A binder for this site on a universal stress protein from Thermodesulfobacteriota has to satisfy two kinds of chemistry at once. An exposed strand edge offers backbone hydrogen bonds, while the surface beside it presents aliphatic and aromatic side chains bordered by charged ones. The structures and binding effects described here are all predicted by computation, and none has been measured.

Target sequence: MRRVVMNYKKILFPIDFSECSPRLAPYAIDLARRFDAKLYLLYVVNTMTRFAFMWVGFPRSLTKIDEDIAETARKNMKAFCRDHLEGFTNYETGVIIGDPAGDILKFAENEGIDLIVMGTHGRKGLEHTVFGSVAEGVVRGASCPVLTINPHKIPKR

Starting 64-residue minibinder: MRFIIEIGDKQAIIDIEPDENDPDKYKIKIILRKGDEEPIELILVVRKENAPRVAYDVVLVLLQ

This is the structural model for those sequences.
């Protein structure tokens, strides 16, 4: 056998619940369906979000802060999957509090992700596709293919 | 290096360049156009030995 088959059986779709995430979902789902892959939806809550919660609420326990952040993220993820996965069921979700680029990369290695599909954050350069800091970090560090999509160039339906 | 794939009213323009930050990877810019819709811009970063296969697989899926 001399054909090295690229098996796209595990696709990672990092999301941030911005307005752009629903625009990307159809592409991640289409790839997952066509490749017969499991879709991993991952939200990495930036550590600075934890800092903001500590500042506003002055809580005494990081465990309590993390629990509140995780609960909110899980609710948002549940709503996202209900509203935007178009009936696709072969998926798994995850929430991590940490460093977005670093934790996306760590997740991809630990789970054996075959393809990462994410947005570019082309917000400021409307004329050009420009990597945002998270996308740049993922692209530079990933050992699997990374597909980035400019959400501002996706036709509105 | 540039490739153009056309299927009916659908078009993919594919520009393959070495990745500036990793000599073992290509940065593949893909512009997809379906009829009169605005083009979709994608960048696929992938190891050189896998690049033709992954680009073909991704483009085929997304042009359908």
């Amino acid at each position: 056998m001399r054909r090295v088959v690229m098996n796209y059986k595990k696709i990672l779709f990092p999301i941030d619940f911005s307005e752009c995430s629903p625009r990307l979902a159809p592409y991640a789902i289409d790839l997952a369906r066509r490749f017969d892959a499991k879709l991993y939806l991952l939200y990495v809550v930036n550590t600075m979000t934890r800092f903001a919660f500590m500042w506003v609420g002055f809580p005494r326990s990081l465990t309590k802060i993390d629990e509140d952040i995780a609960e909110t993220a899980r609710k948002n993820m549940k709503a996202f999957c209900r509203d935007h996965l178009e009936g696709f069921t072969n998926y798994e979700t995850g929430v991590i509090i940490g460093d977005p680029a670093g934790d996306i990369l760590k997740f991809a290695e630990n789970e054996g992700i075959d393809l990462i599909v994410m947005g570019t954050h082309g917000r400021k350069g409307l004329e050009h596709t420009v990597f945002g800091s998270v996308a740049e970090g993922v692209v530079r560090g990933a050992s699997c293919p990374v597909l980035t999509i400019n959400p501002h160039k996706i036709p509105k339906r | 290096m540039r490739f153009i794939i056309e299927i009916g009213d659908k078009q993919a323009i594919i520009d393959i360049e070495p990745d500036e930050n990793d000599p073992d990877k290509y940065k593949i810019k893909i512009i997809l156009r379906k009829g009169d819709e605005e083009p979709i811009e994608l960048i696929l970063v992938v190891r050189k030995e896998n690049a033709p296969r992954v680009a073909y697989d991704v483009v085929l899926v997304l042009l359908q």

The binder's fourth strand pairs with the target's strand at V146 and T148, and its helix lies across the target's M6, Y8, Y27, L31 and F35. Each trial makes one or more swaps in the incumbent, the best binder so far, and is compared with it.

## Trial 1: I40V and R53Q

The binder's I40, on the pairing strand, rests against the target's Y27 and P155, and its helical R53 against the target's M6. With I40V and R53Q, predicted affinity improves, and both swaps enter the incumbent. The shorter side chains keep the same partners, while the binder's V54 loses touch with the target's Y8. These contacts do not explain the gain, and neither swap can be credited alone.

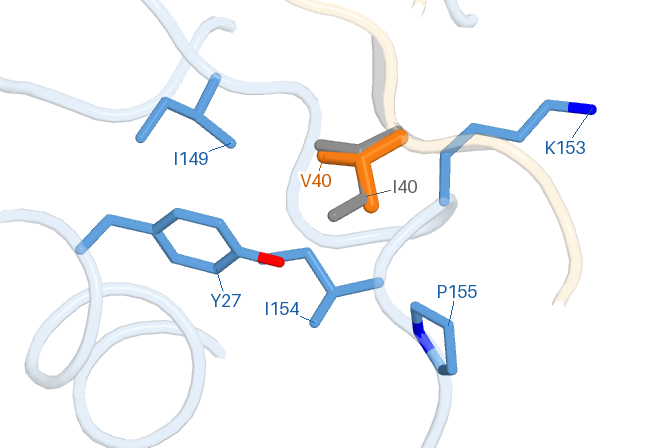
I40V near the target's Y27 and P155, with the old side chain gray, the new one orange and target residues blue. Each close-up shows one of several predicted models, with close polar atoms joined by dashes; some don't hold up in repeat predictions, and the text doesn't count them.

## Trial 2: I43K

I43 lies against the target's F131 and hydrogen-bonds through its backbone to the target's T148. Through I43K, predicted affinity falls steeply. Lysine keeps those bonds but leaves F131, and the binder's N21 and E41 lose interactions with the target's R140 and N150, respectively. A charge is probably unwelcome in this nonpolar setting.

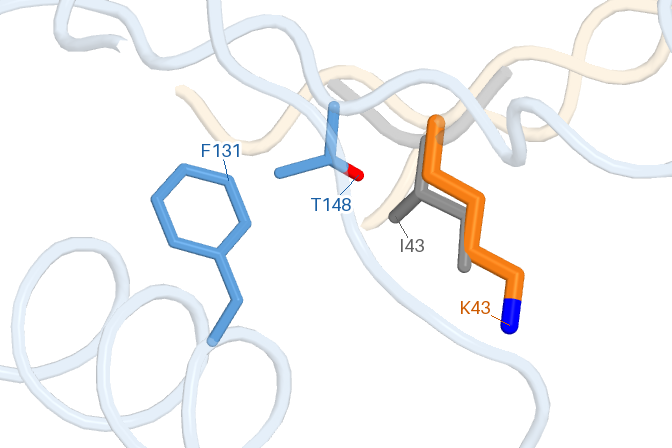
I43K beside the target's F131 and T148.

## Trial 3: N21V and V40L

The loop residue N21 hydrogen-bonds to the target's R140, and V40 touches the target's Y27 and P155. After N21V and V40L, the binder is expected to bind about as before, so the incumbent stays. Valine touches R140 without bonding, and leucine additionally reaches the target's I154. The effects may be small, or they may cancel.

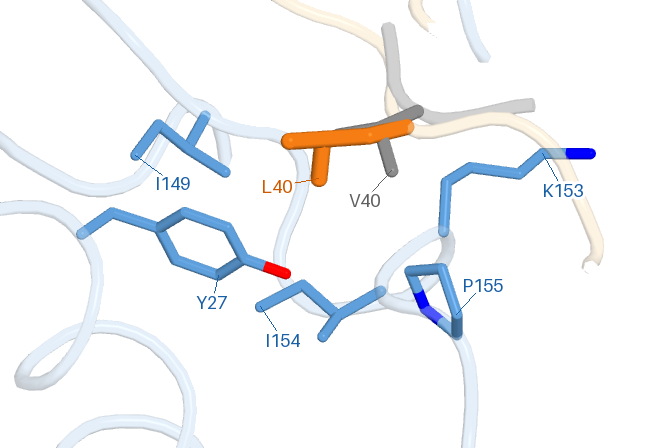
V40L among the target's Y27, I154 and P155.

## Trial 4: K25R, D57A and V58T

K25, on the third strand, bonds to the backbone of the target's A142. In the helix, D57 bonds to the target's Y8 and touches its F35, while V58 meets its L147. The sequence containing K25R, D57A and V58T is predicted to bind far more loosely, and no reliable complex emerges. Alanine cannot make aspartate's hydrogen bond, and threonine brings a hydroxyl to a nonpolar contact, but the causes cannot be separated.

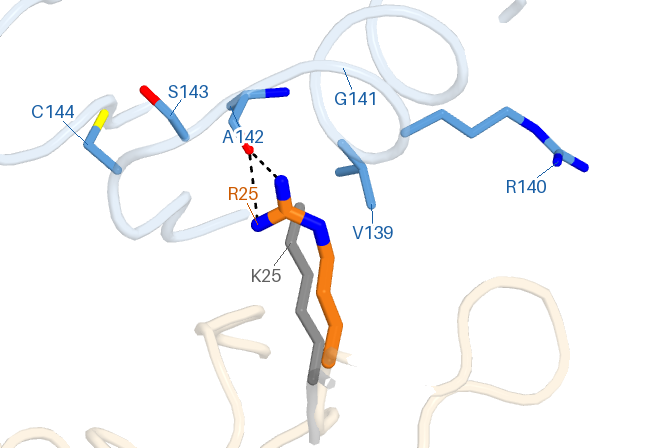
K25R near the target's V139, R140 and A142.

## Trial 5: L42V

L42, on the pairing strand, sits against the target's L147 and I149. Placed in the incumbent, L42V shifts predicted binding sharply for the worse, leaving the binder's position uncertain. Valine is shorter and branches closer to the backbone, so it may fill this space less well.

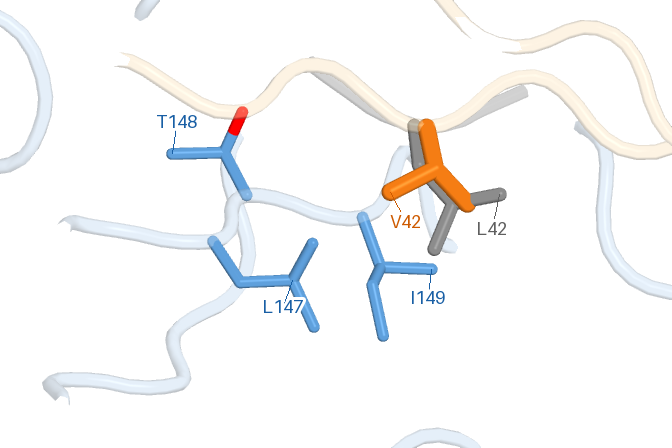
L42V beside the target's L147 and I149.

## Trial 6: E38I and L42V

The loop residue E38 grazes the target's P155, and L42 still meets the target's L147 and I149. With E38I and L42V, computed affinity is greatly diminished. Isoleucine only brushes the target's K153, valine keeps both of leucine's partners, and the binder's E41 gains a hydrogen bond to the target's T129. The contacts show no obvious defect, but the previous trial implicates L42V.

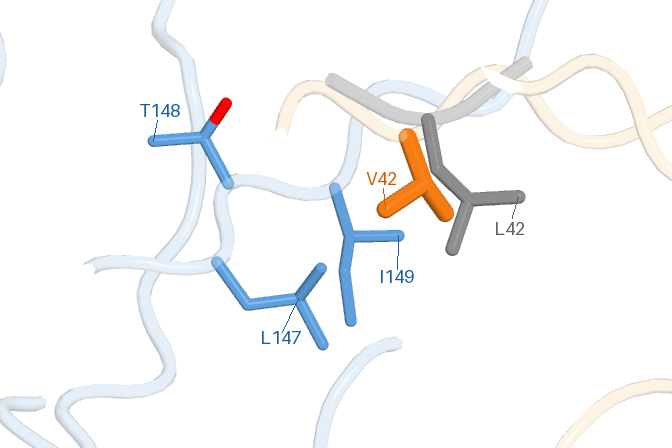
L42V with the target's L147, T148 and I149.

## Trial 7: V54L and V58K

In the helix, V54 touches the target's M6 and P145, and V58 its L147. V54L and V58K together send predicted affinity far down, and no dependable arrangement is found. Burying lysine beside a leucine would be costly, although crowding at position 54 could also contribute.

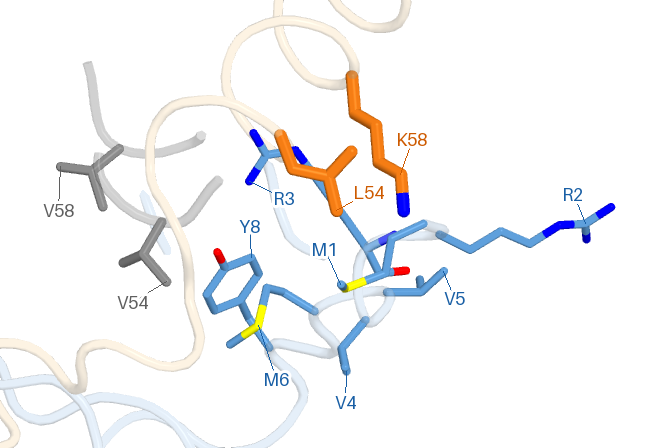
V54L and V58K, with the variant overlaid on the earlier design's pose, near the target's M6 and Y8.

## Trial 8: L42M and D57V

L42 contacts the target's L147 and I149, and D57 its Y8 and F35. After L42M and D57V, the binder is expected to bind much more loosely. Methionine keeps leucine's partners and adds the target's Y27, while valine touches the target's M6 and F35 but gives up the bond to Y8. Contacts change along the helix, with the binder's V58 leaving the target's L147. The helix may be seated less well, though neither swap is isolated.

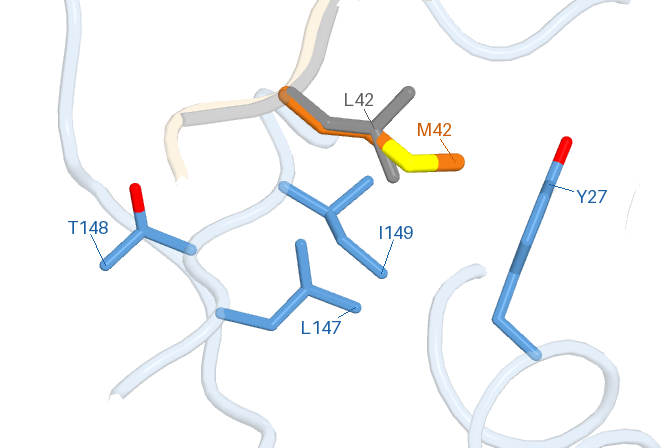
L42M among the target's Y27, L147 and I149.

## Trial 9: D57E

D57 offers its carboxylate to the target's Y8, next to the target's F35. The sequence containing D57E is predicted to bind far less tightly, with no trustworthy placement on the target. Since the charge is unchanged, side-chain length and geometry appear to matter here.

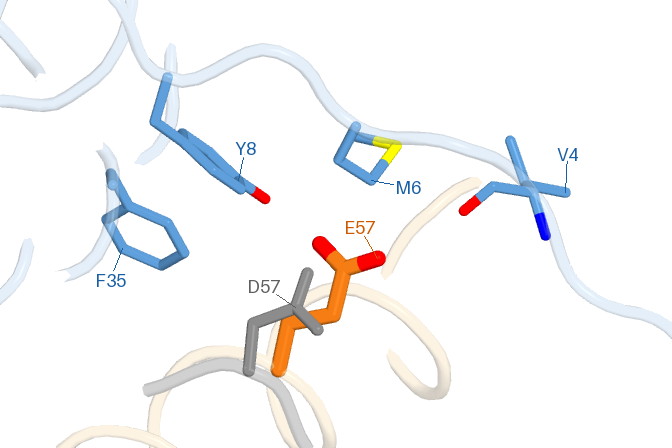
D57E near the target's Y8 and F35.

## Trial 10: V40A, V58I and L60D

V40 touches the target's Y27 and P155, V58 touches its L147, and the helical L60 has no lasting partner. Placed in the incumbent, V40A, V58I and L60D shift predicted binding favorably, and all are carried forward.

Alanine lies against the target's I154 and P155, isoleucine meets its L31, and aspartate forms a salt bridge with its R34. The binder's E41 changes backbone partner from the target's N150 to K153, and the binder's N21 loses its bond to the target's R140. Turning an idle leucine into an ion pair plausibly helps, but the credit belongs to the set.

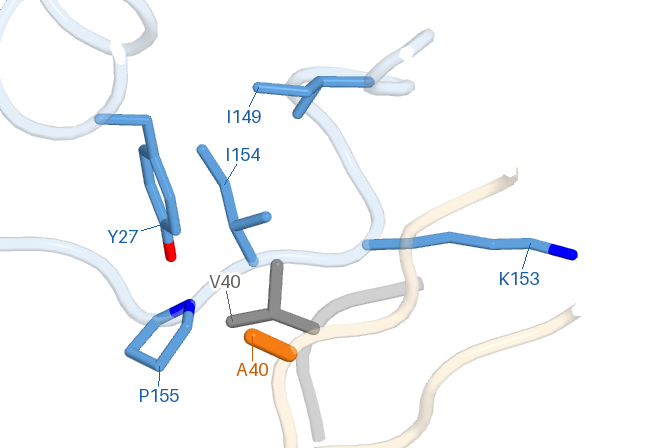
V40A near the target's Y27, I154 and P155.

## Trial 11: E41R

E41, on the pairing strand, lies against the target's K153 and shares a backbone hydrogen bond with it. With E41R, predicted affinity drops far below the incumbent's, and the complex cannot be modelled with confidence. Repulsion between arginine and lysine is a likely reason.

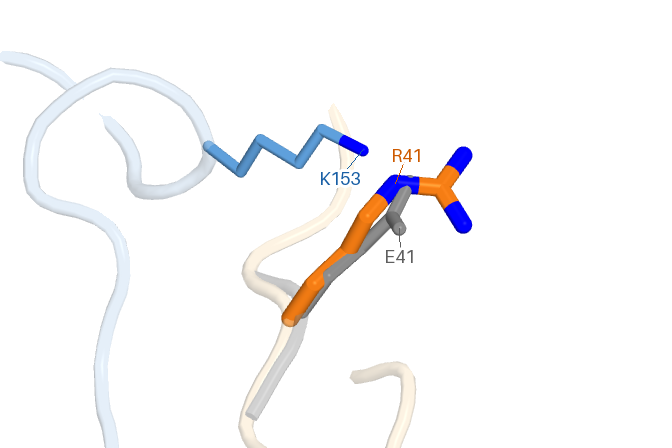
E41R, with the variant overlaid on the earlier design's pose, beside the target's K153.

## Trial 12: N21Y

N21 now only skims the target's R140. Through N21Y, predicted affinity rises, and the variant becomes the incumbent. Tyrosine makes equally marginal contact, while the binder's I58 gains the target's L147. The benefit may be indirect, as the local contacts do not explain it.

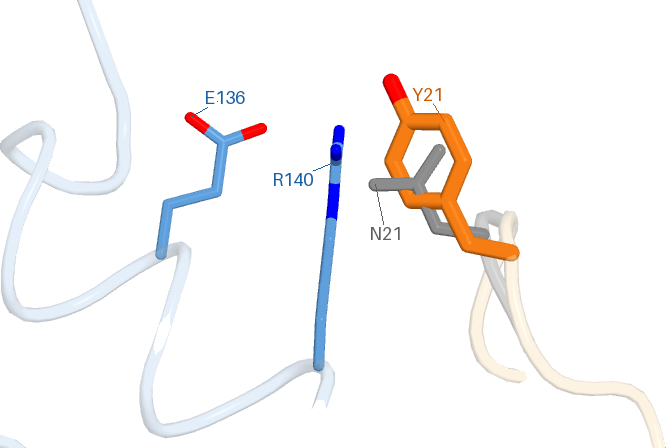
N21Y near the target's E136 and R140.

## Trial 13: E38D, A40V and D57E

E38 grazes the target's P155, A40 meets its I154 and P155, and D57 engages its Y8 and F35. After E38D, A40V and D57E, the binder is expected to bind much more weakly. Position 38 stays peripheral, valine trades I154 for the target's Y27, and the binder's E41 returns from the target's K153 to N150. Glutamate keeps aspartate's partners and even adds a salt bridge to the target's R3. Trial 9 nevertheless makes D57E a suspect, and an extra ion pair is evidently no guarantee of a better prediction.

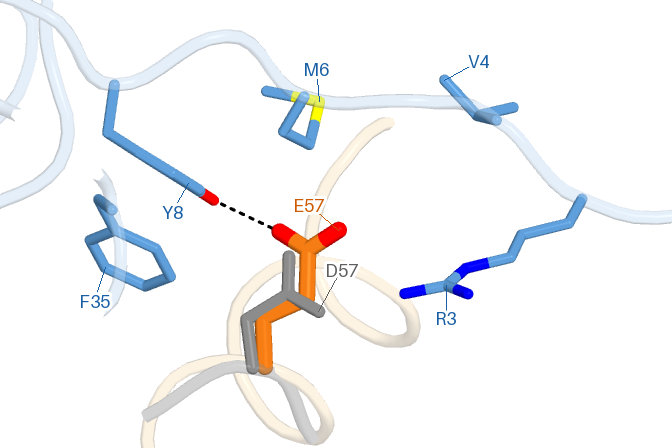
D57E among the target's R3, Y8 and F35.

## Trial 14: P39A and L62P

The loop residue P39 brushes the target's K153, I154 and P155, while the helical L62 rests on its Y27 and L31. The sequence containing P39A and L62P is predicted to bind far more loosely and yields no convincing complex. Proline probably disturbs the helix while removing a nonpolar contact, though P39A may contribute.

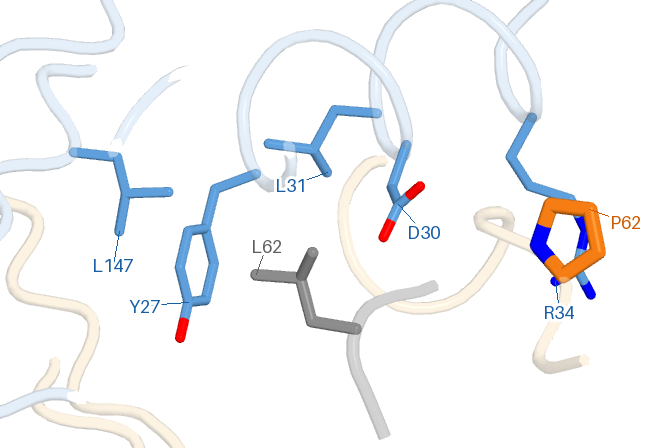
L62P, with the variant overlaid on the earlier design's pose, near the target's Y27 and L31.

## Trial 15: I43L

I43 contacts the target's F131 and T148. Placed in the incumbent, I43L leaves predicted binding about where it was and is not retained. Leucine keeps the backbone bonds but loses F131, as lysine did. The penalty in trial 2 therefore probably owes more to charge than to that lost contact.

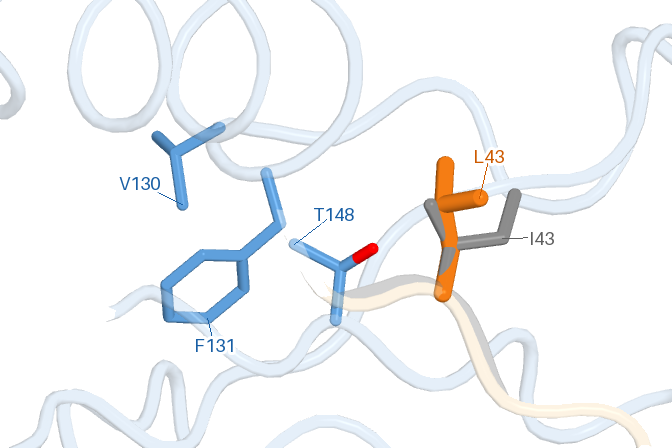
I43L beside the target's F131 and T148.

## Trial 16: E38K and L44W

E38 lies at the fringe of the target's P155, and L44, on the pairing strand, presses on the target's L147. With E38K and L44W, computed affinity is greatly diminished, and no reliable binding mode appears. Tryptophan may be too bulky here, although the charge reversal is not tested separately.

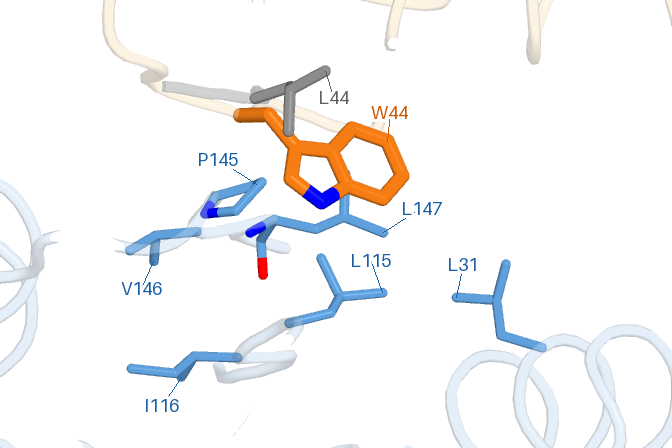
L44W, with the variant overlaid on the earlier design's pose, near the target's L31, P145 and L147.

## What the target asks of a binder

The best design comes from trial 12 and carries N21Y, I40A, R53Q, V58I and L60D. Its complex is modelled confidently, and its predicted binding is far better than the starting design's.

Final sequence: MRFIIEIGDKQAIIDIEPDEYDPDKYKIKIILRKGDEEPAELILVVRKENAPQVAYDIVDVLLQ

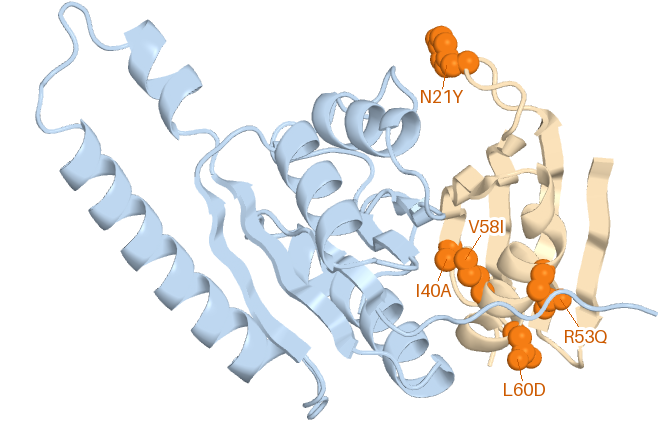
The final complex, with the target pale blue, the binder pale orange and side chains that differ from the start as orange spheres.

The predictions favor a binder strand paired through positions 41, 43 and 45 with the target's K153, T148 and V146. They favor glutamate at 41, leucine at 42, and isoleucine or leucine at 43, with L44 retained against the target's L147. Position 40 can be as small as alanine, and the loop at 21 does better with tyrosine than with asparagine.

On the binder's helix, the favored design places aliphatic side chains at 54, 58, 61 and 62 over the target's nonpolar surface. Aspartate at 57 bonds to the target's Y8, and aspartate at 60 pairs with its R34.

The predictions argue most directly against arginine at 41, valine at 42, lysine at 43 and glutamate at 57. Tryptophan at 44, polar residues at 58 and proline at 62 also look best avoided, though that evidence comes only from combined swaps.